Designing a minibinder for a Rhizobium isochorismatase family protein

The target is an isochorismatase family protein from Rhizobium: MGGSHIVALRSSLPSFACPDHDGTGVDTLVVAGASTSGCVRATVMDAVQSGFNVLVPADCCADRALAPHEANLYDMHQKYADVTDADHIERWFFSL

The starting binder is: QKQYYKNILRGDYLQAFLKHKQGKYSASEAVAIFKSLMRSVSSDDEFDEEKEKLMKKLIKKLAENQ

Predicted structure:
Amino acid sequence: MGGSHIVALRSSLPSFACPDHDGTGVDTLVVAGASTSGCVRATVMDAVQSGFNVLVPADCCADRALAPHEANLYDMHQKYADVTDADHIERWFFSL
Amino acid sequence: QKQYYKNILRGDYLQAFLKHKQGKYSASEAVAIFKSLMRSVSSDDEFDEEKEKLMKKLIKKLAENQ
């Protein structure tokens, strides 16, 4: 809720159209936005609880206070999500 | 806070790029939506260079995938 951005990705994308585009092929979510400690954290936790792999581009997340921003990224990275950056996500997607 | 808004702009860029790659946006739709998102973030002239940089990057990336 709030300022989170979610992009749904398939980890097994073929080079042409695939029938699982019909709404059940998504296994990975990219979650970004503001605030890192609020809506982003909440969205990540909900996504993890729902069984998705979650990527968080830290350079696409924002918070007004540095300490909560860094602490929440650290906590998410330890167990729940892959905290990375926008360039890495771009390259990862091309490698699929 | 300059970094706050730069991060939001980069997220908007990434969203437009990834949705184009997933087939949800055409190239022209991705550009149009990113323009709209950039304008909603700030009207401060200080960010015009970051907005231009990210738009150029988006256009380059869309051309590489076409």

All the structures and binding outcomes that follow come from computation, and none has been measured.

1. Would Q15T/K21R/Q22A/K24L hurt how the starting binder sticks to the target? No, it is predicted to have no real effect. Threonine at 15 rests on target V7, as glutamine does. Arginine at 21 keeps target F93 but loses F94, and alanine at 22 only grazes target L9 and F93, where glutamine fits snugly. Loop position 24 has no lasting contact either way. The contacts given up at this end of helix 1 seem dispensable, and the starting design remains the current lead.

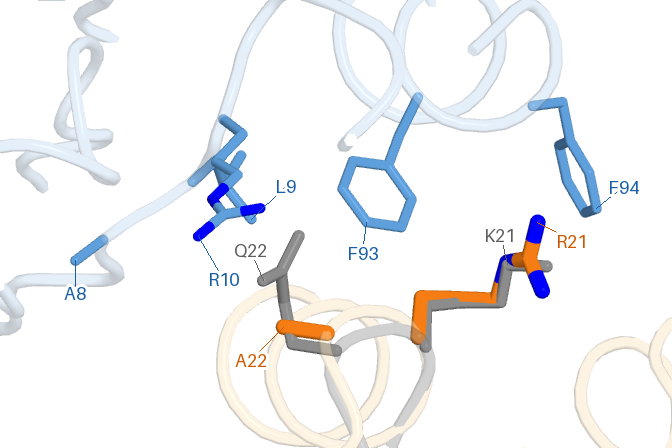
Q22A and K21R near target A8, L9, F93 and F94, with old side chains in gray, new ones in orange and target residues in blue. In every panel, a dashed line is a polar contact in that particular model; only those that persist from model to model count as bonds in the text.

2. Is it true that Q1S/D12F would impair recognition of the target? Not true; predicted recognition improves. In helix 1, aspartate 12 hydrogen bonds to target H5, whereas phenylalanine lies against it. Serine at the binder's first position gives up a faint touch on target R64, and binder I8 loses target G33. An aromatic ring against histidine is a plausible source of the gain, though the two mutations are not tested apart. This design becomes the current lead.

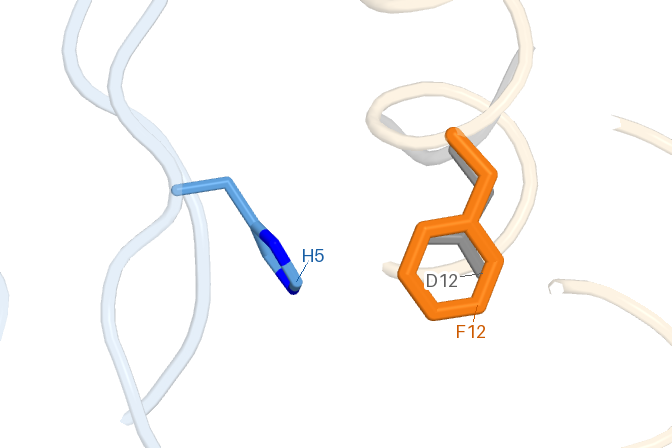
D12F beside target H5.

3. Suppose K2N/L9I/Q22A/D45E were present. Would the current lead become a poorer binder? No, it is predicted to be about as good as before. Positions 2 and 9 in helix 1 and 45 in helix 3 have no settled contact with the target, before or after. Alanine at 22 again loosens the packing on target L9 and F93, while binder K19 settles onto target V7. The glutamine at 22 again looks replaceable, and the lead is unchanged.

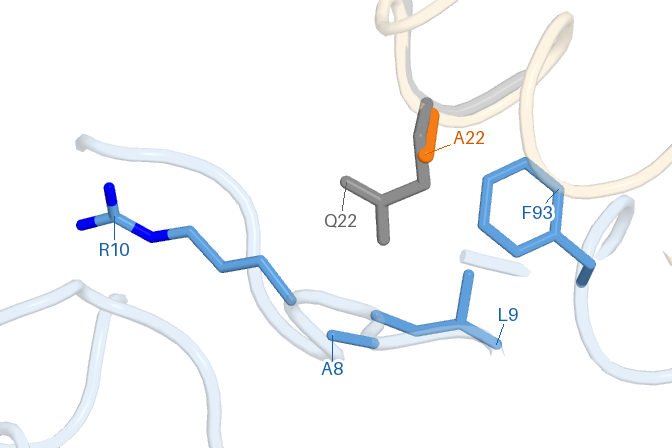
Q22A near target A8, L9, R10 and F93.

4. Does N7I/I8V/F17V/K57I give the target a stronger partner than the current lead? No, a far weaker one is predicted. Isoleucine at 7 still meets the target loop around C60 but cannot make asparagine's hydrogen bond to the C61 backbone. The shorter valine at 8 loses target A62, while valine at 17 keeps target E90 and adds F94. In helix 3, isoleucine at 57 forfeits the salt bridges to target D87 and E90. Binder R10 also loses its hydrogen bond to the target D59 backbone. Stripping out these polar links probably contributes, and the mutations are dropped.

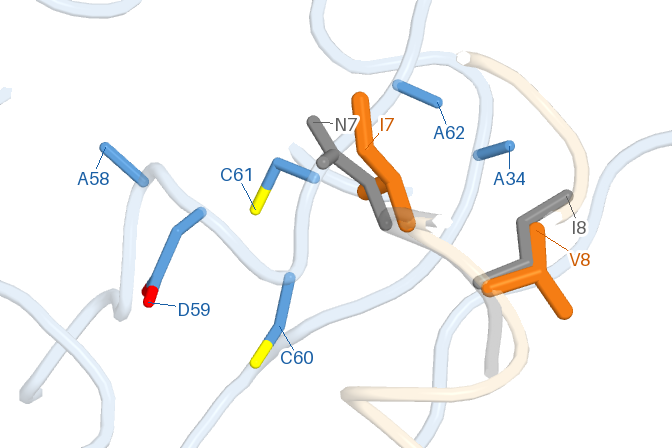
N7I and I8V beside target A34 and the loop from A58 to A62.

5. How would binding shift if the binder took on Y13L/L14A? It is predicted to weaken greatly. In the current lead, Y13 hydrogen bonds to target E90, and L14, midway along helix 1, nestles among target P57, C60, A86 and I89. The variant cannot be placed reliably on the target, so its contacts are unknown. Leucine lacks tyrosine's hydroxyl, and alanine would presumably leave a hydrophobic hollow unfilled, so either could be responsible. Neither is kept.

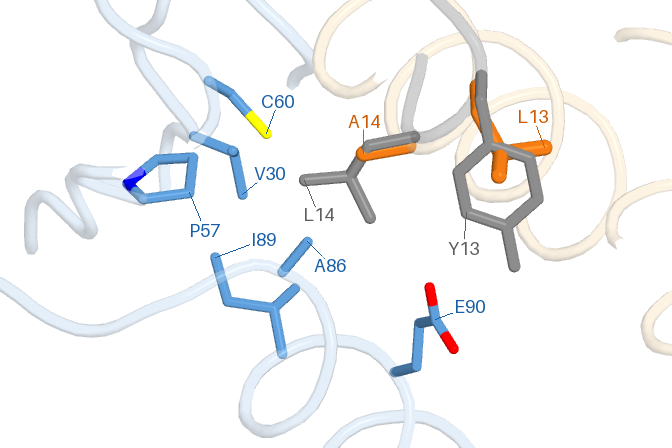
Y13L and L14A laid onto the earlier design's pose, near target P57, C60, A86, I89 and E90.

6. Would F12Y/L14Y/K19Y/Q22I hurt the binder's hold on the target? Yes, it is predicted to hurt badly. Tyrosine at 12 stays on target H5, isoleucine at 22 stays on target L9 and F93, and tyrosine at 19 even adds a hydrogen bond to the target I6 backbone. Tyrosine at 14, however, loses target P57 and I89, and neighbouring binder Y13 comes off target E90. The ring may be too bulky for leucine's place. The current lead stands.

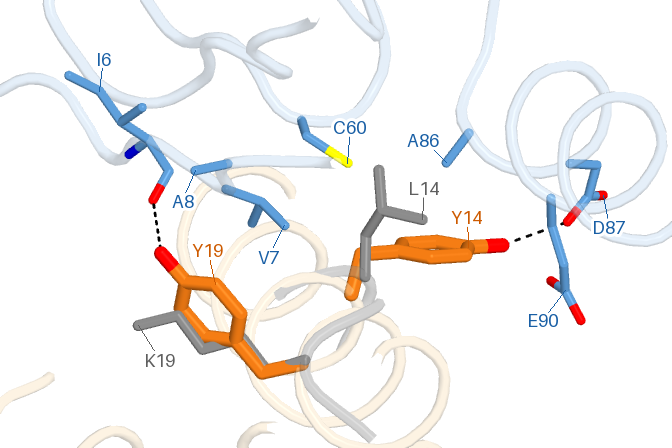
L14Y and K19Y with target I6, V7, C60, A86 and E90.

7. L14Q/N65A would impair recognition of the target: true or false? True, predicted recognition falls sharply. Glutamine at 14 gains a hydrogen bond to the target A86 backbone but gives up target P57 and I89. Binder L18 also loses target I89, and binder K57 its salt bridge to target E90. Position 65, at the end of helix 3, only brushes target F94 in either form, so the likelier cause is a polar amide in a hydrophobic site. Both mutations are discarded.

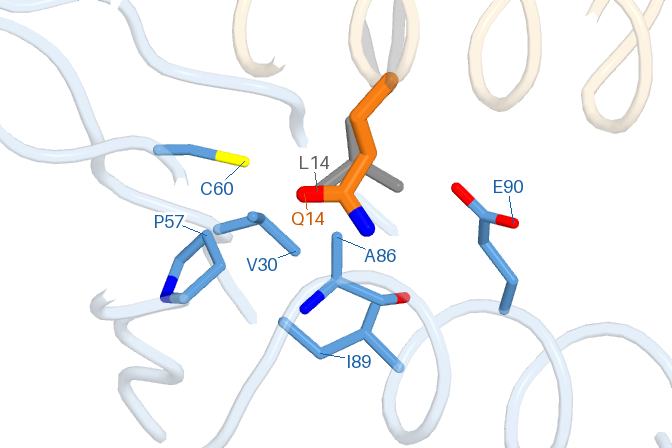
L14Q among target V30, P57, C60, A86, I89 and E90.

8. Suppose the binder carried R10K/H20F/K21R/K57R. Would it be a poorer binder? No, it is predicted to be a better one. Lysine at 10 keeps the salt bridge to target D59, though not arginine's hydrogen bond to that residue's backbone. Arginine at 21 still lies on target F93 and F94, arginine at 57 still pairs with target D87 and E90, and position 20 stays off the interface. Binder I8 picks up target A34. These small differences do not clearly explain the gain. All four mutations pass into the current lead.

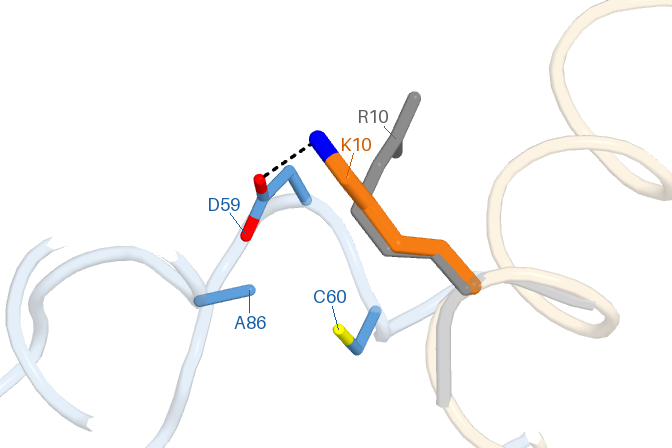
R10K beside target D59, C60 and A86.

9. Can we expect K19A/L37Q to give the target a stronger partner? No, the prediction is an equivalent one. Lysine 19 in helix 1 only skims target V7, so alanine has little to lose. Position 37, in helix 2, makes no sustained contact as either leucine or glutamine. The current lead stays as it is.

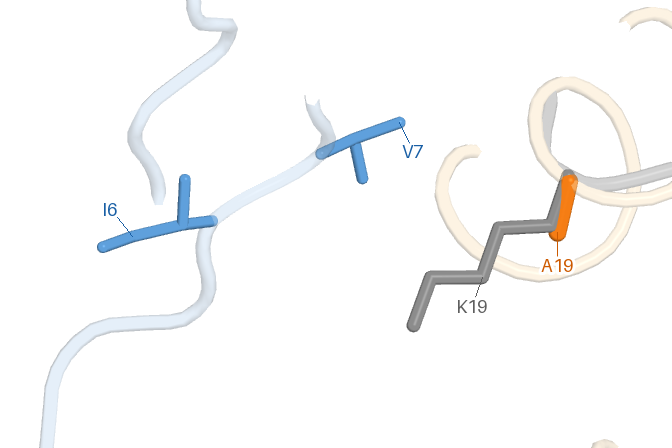
K19A near target I6 and V7.

10. How would binding shift with Y4R/F12L/Y13K/N65V? It is expected to weaken severely. Arginine at 4, early in helix 1, loses tyrosine's contact with target A34 and lies against target R64, where like charges may repel. Lysine at 13 replaces a hydrogen bond to target E90 with a salt bridge, but binder R57 loses its bridges to target D87 and E90, perhaps through competition for the same acidic patch. Positions 12 and 65 keep target H5 and F94, respectively. A new salt bridge is no guarantee of a net gain, and nothing is carried forward.

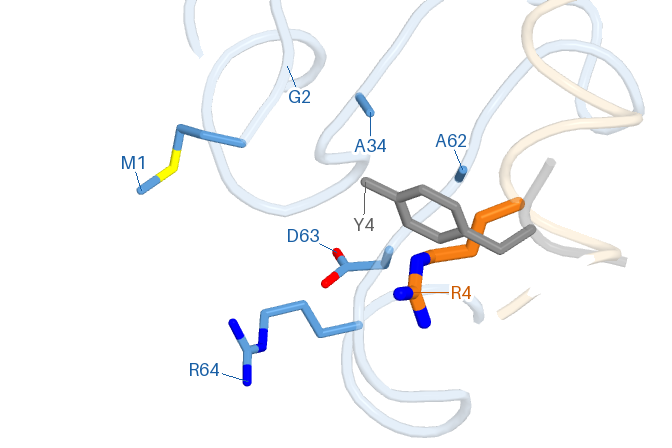
Y4R near target M1, A34, A62, D63 and R64.

11. Would K24Q/I59K hurt how the binder sticks? No, the prediction shows little effect. Glutamine at loop position 24 comes just within reach of target A8, which lysine does not steadily touch, while binder Q22 loses its hydrogen bond to that residue's backbone. Position 59 in helix 3 remains outside the interface. That hydrogen bond seems to matter little, and the current lead is retained.

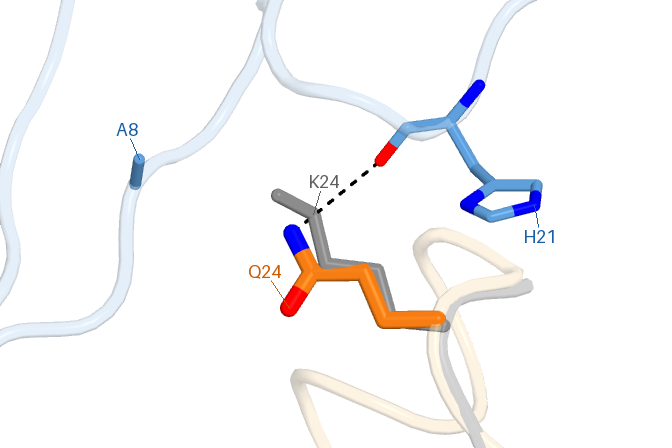
K24Q with target A8 and H21.

12. Is it true that Y4D/L14F would impair recognition? True, and the predicted loss is large. Aspartate at 4 keeps target A62 but loses A34 and D63, the latter possibly repelling it. Phenylalanine at 14 retains leucine's partners and adds target C60, yet binder Y13 parts from target E90 and binder L18 trades target I89 for F94. As with tyrosine at 14, a large ring may be displacing its neighbours, although the two mutations cannot be weighed separately. The lead does not change.

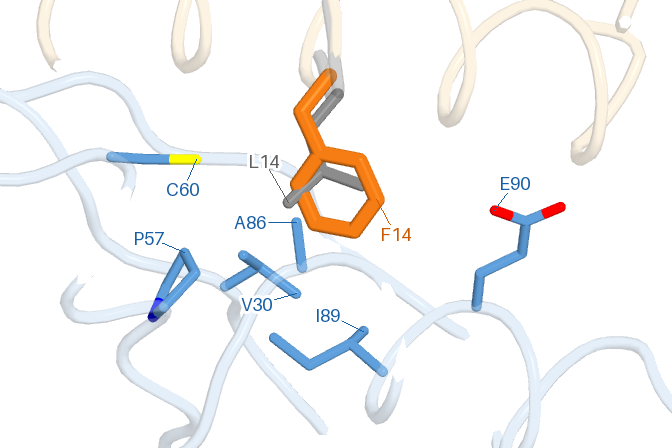
L14F among target V30, P57, C60, A86, I89 and E90.

13. Suppose L14F/F17K/Q22L/R57N were present. Would the binder be poorer for it? Yes, poorer binding is predicted. Phenylalanine at 14 again adds target C60, and binder Y13 again leaves target E90. Lysine at 17 forms a salt bridge with target E90 but loses F94, while asparagine at 57 abandons the bridges to target D87 and E90. Leucine at 22 cannot hydrogen bond to target A8. Crowding at 14 and the missing charge at 57 are both reasonable suspects, and the design is set aside.

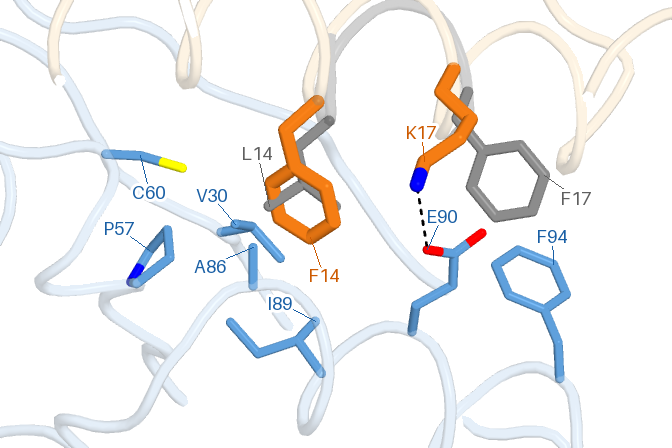
L14F and F17K near target P57, C60, A86, I89, E90 and F94.

14. Does Q15M/K24Q/L37Q/S42P give the target a stronger partner than the current lead? Yes, a stronger one is predicted. Glutamine 15 hydrogen bonds to target H5 and touches V7; methionine lies against both and extends to V30 and A32 on a target strand. Binder L14 gains target C60 and E90, and binder K19 gains target V7. Positions 24, 37 and 42 have no stable contacts, and K24Q and L37Q have each appeared in a neutral design. Methionine's hydrophobic reach is thus the likeliest explanation, though the loop proline at 42 could contribute. This becomes the current lead.

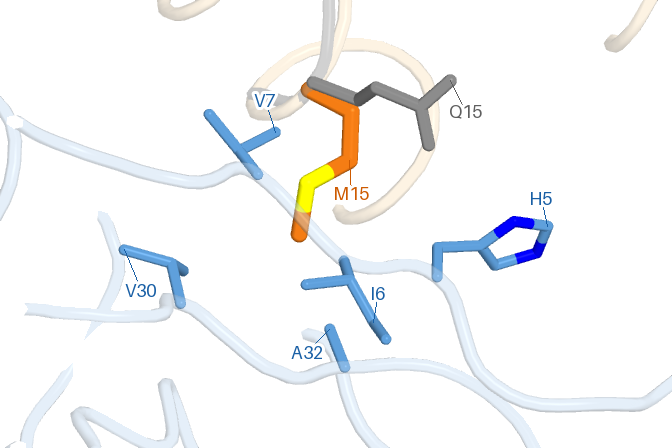
Q15M beside target H5, I6, V7, V30 and A32.

15. How would binding shift if the binder took on Y4E/F17Y/S40A/R57I? It is predicted to weaken. Glutamate at 4 reaches target M1 and hydrogen bonds to the target R64 backbone, but it loses target A34 and brings a negative charge beside D63. Isoleucine at 57 removes the salt bridges to target D87 and E90, and binder M15 slips off target V30. Position 17 still rests on target E90, and position 40 in helix 2 remains uninvolved. The changes at 4 and 57 probably matter most. The lead holds.

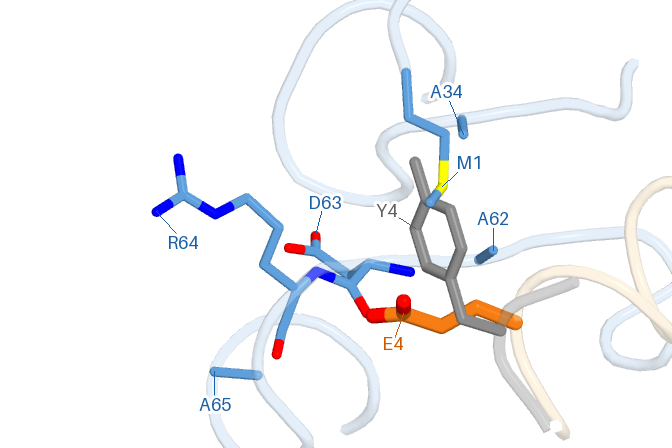
Y4E near target M1, A34, A62, D63 and R64.

16. Would K10D/M15K/F17M/K19N hurt the binder's grip? Yes, it is predicted to hurt. Aspartate at 10 replaces a salt bridge to target D59 with a like charge that hardly makes contact. Lysine at 15 keeps target V7 but loses H5, V30 and A32. Methionine at 17 moves from target E90 to F94, asparagine at 19 loosens on target V7, and binder Y13 and L14 both lose target E90. Charges poorly matched to their surroundings at 10 and 15 are a plausible cause, and none of these mutations is kept.

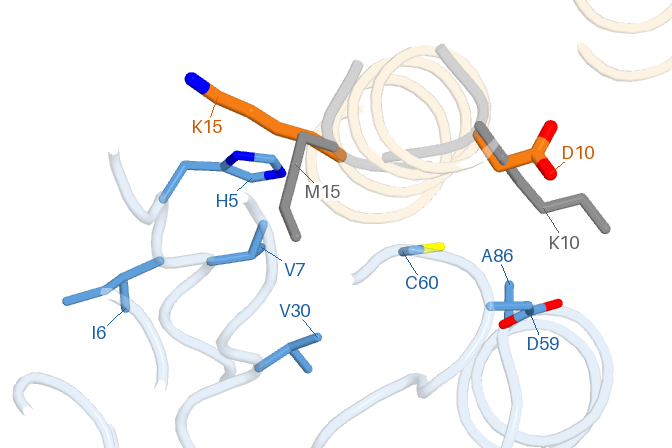
M15K and K10D with target H5, V7, V30, D59, C60 and A86.

The best design overall is design 14, which carries Q1S/R10K/D12F/Q15M/H20F/K21R/K24Q/L37Q/S42P/K57R and is predicted to bind far better than the start. Its sequence is: SKQYYKNILKGFYLMAFLKFRQGQYSASEAVAIFKSQMRSVPSDDEFDEEKEKLMKRLIKKLAENQ

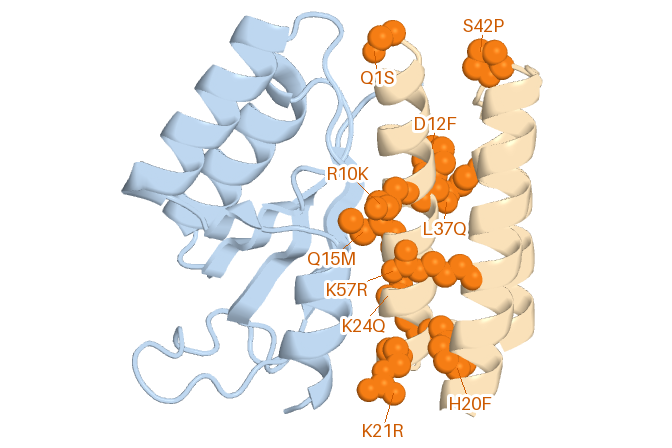
The whole final complex, with the target in pale blue, the binder in pale orange and side chains that differ from the start as orange spheres.

What, then, does this target want from a binder? The predictions favor an interface carried by helix 1, with a hydrophobic middle: leucine at 14 against target P57, C60 and A86, methionine at 15 reaching target V30 and A32, and leucine at 18 on target V7, V30 and I89. Around these they favor aromatic side chains, with Y4 on target A34 and A62 to R64, F12 on target H5, and Y13 hydrogen bonded to target E90. They also favor keeping N7 bonded to the target C61 backbone, I8 on target A34 and A62, and positive charges at 10, facing target D59, and at 57, facing target D87 and E90. Binder positions 19, 22 and 24 appear more forgiving.

Since the mutations always come in groups, each preference is an inference. With that caution, the predictions argue against a smaller, polar or aromatic residue at binder position 14, a charge at 4 or 15, an acid at 10 and an uncharged residue at 57.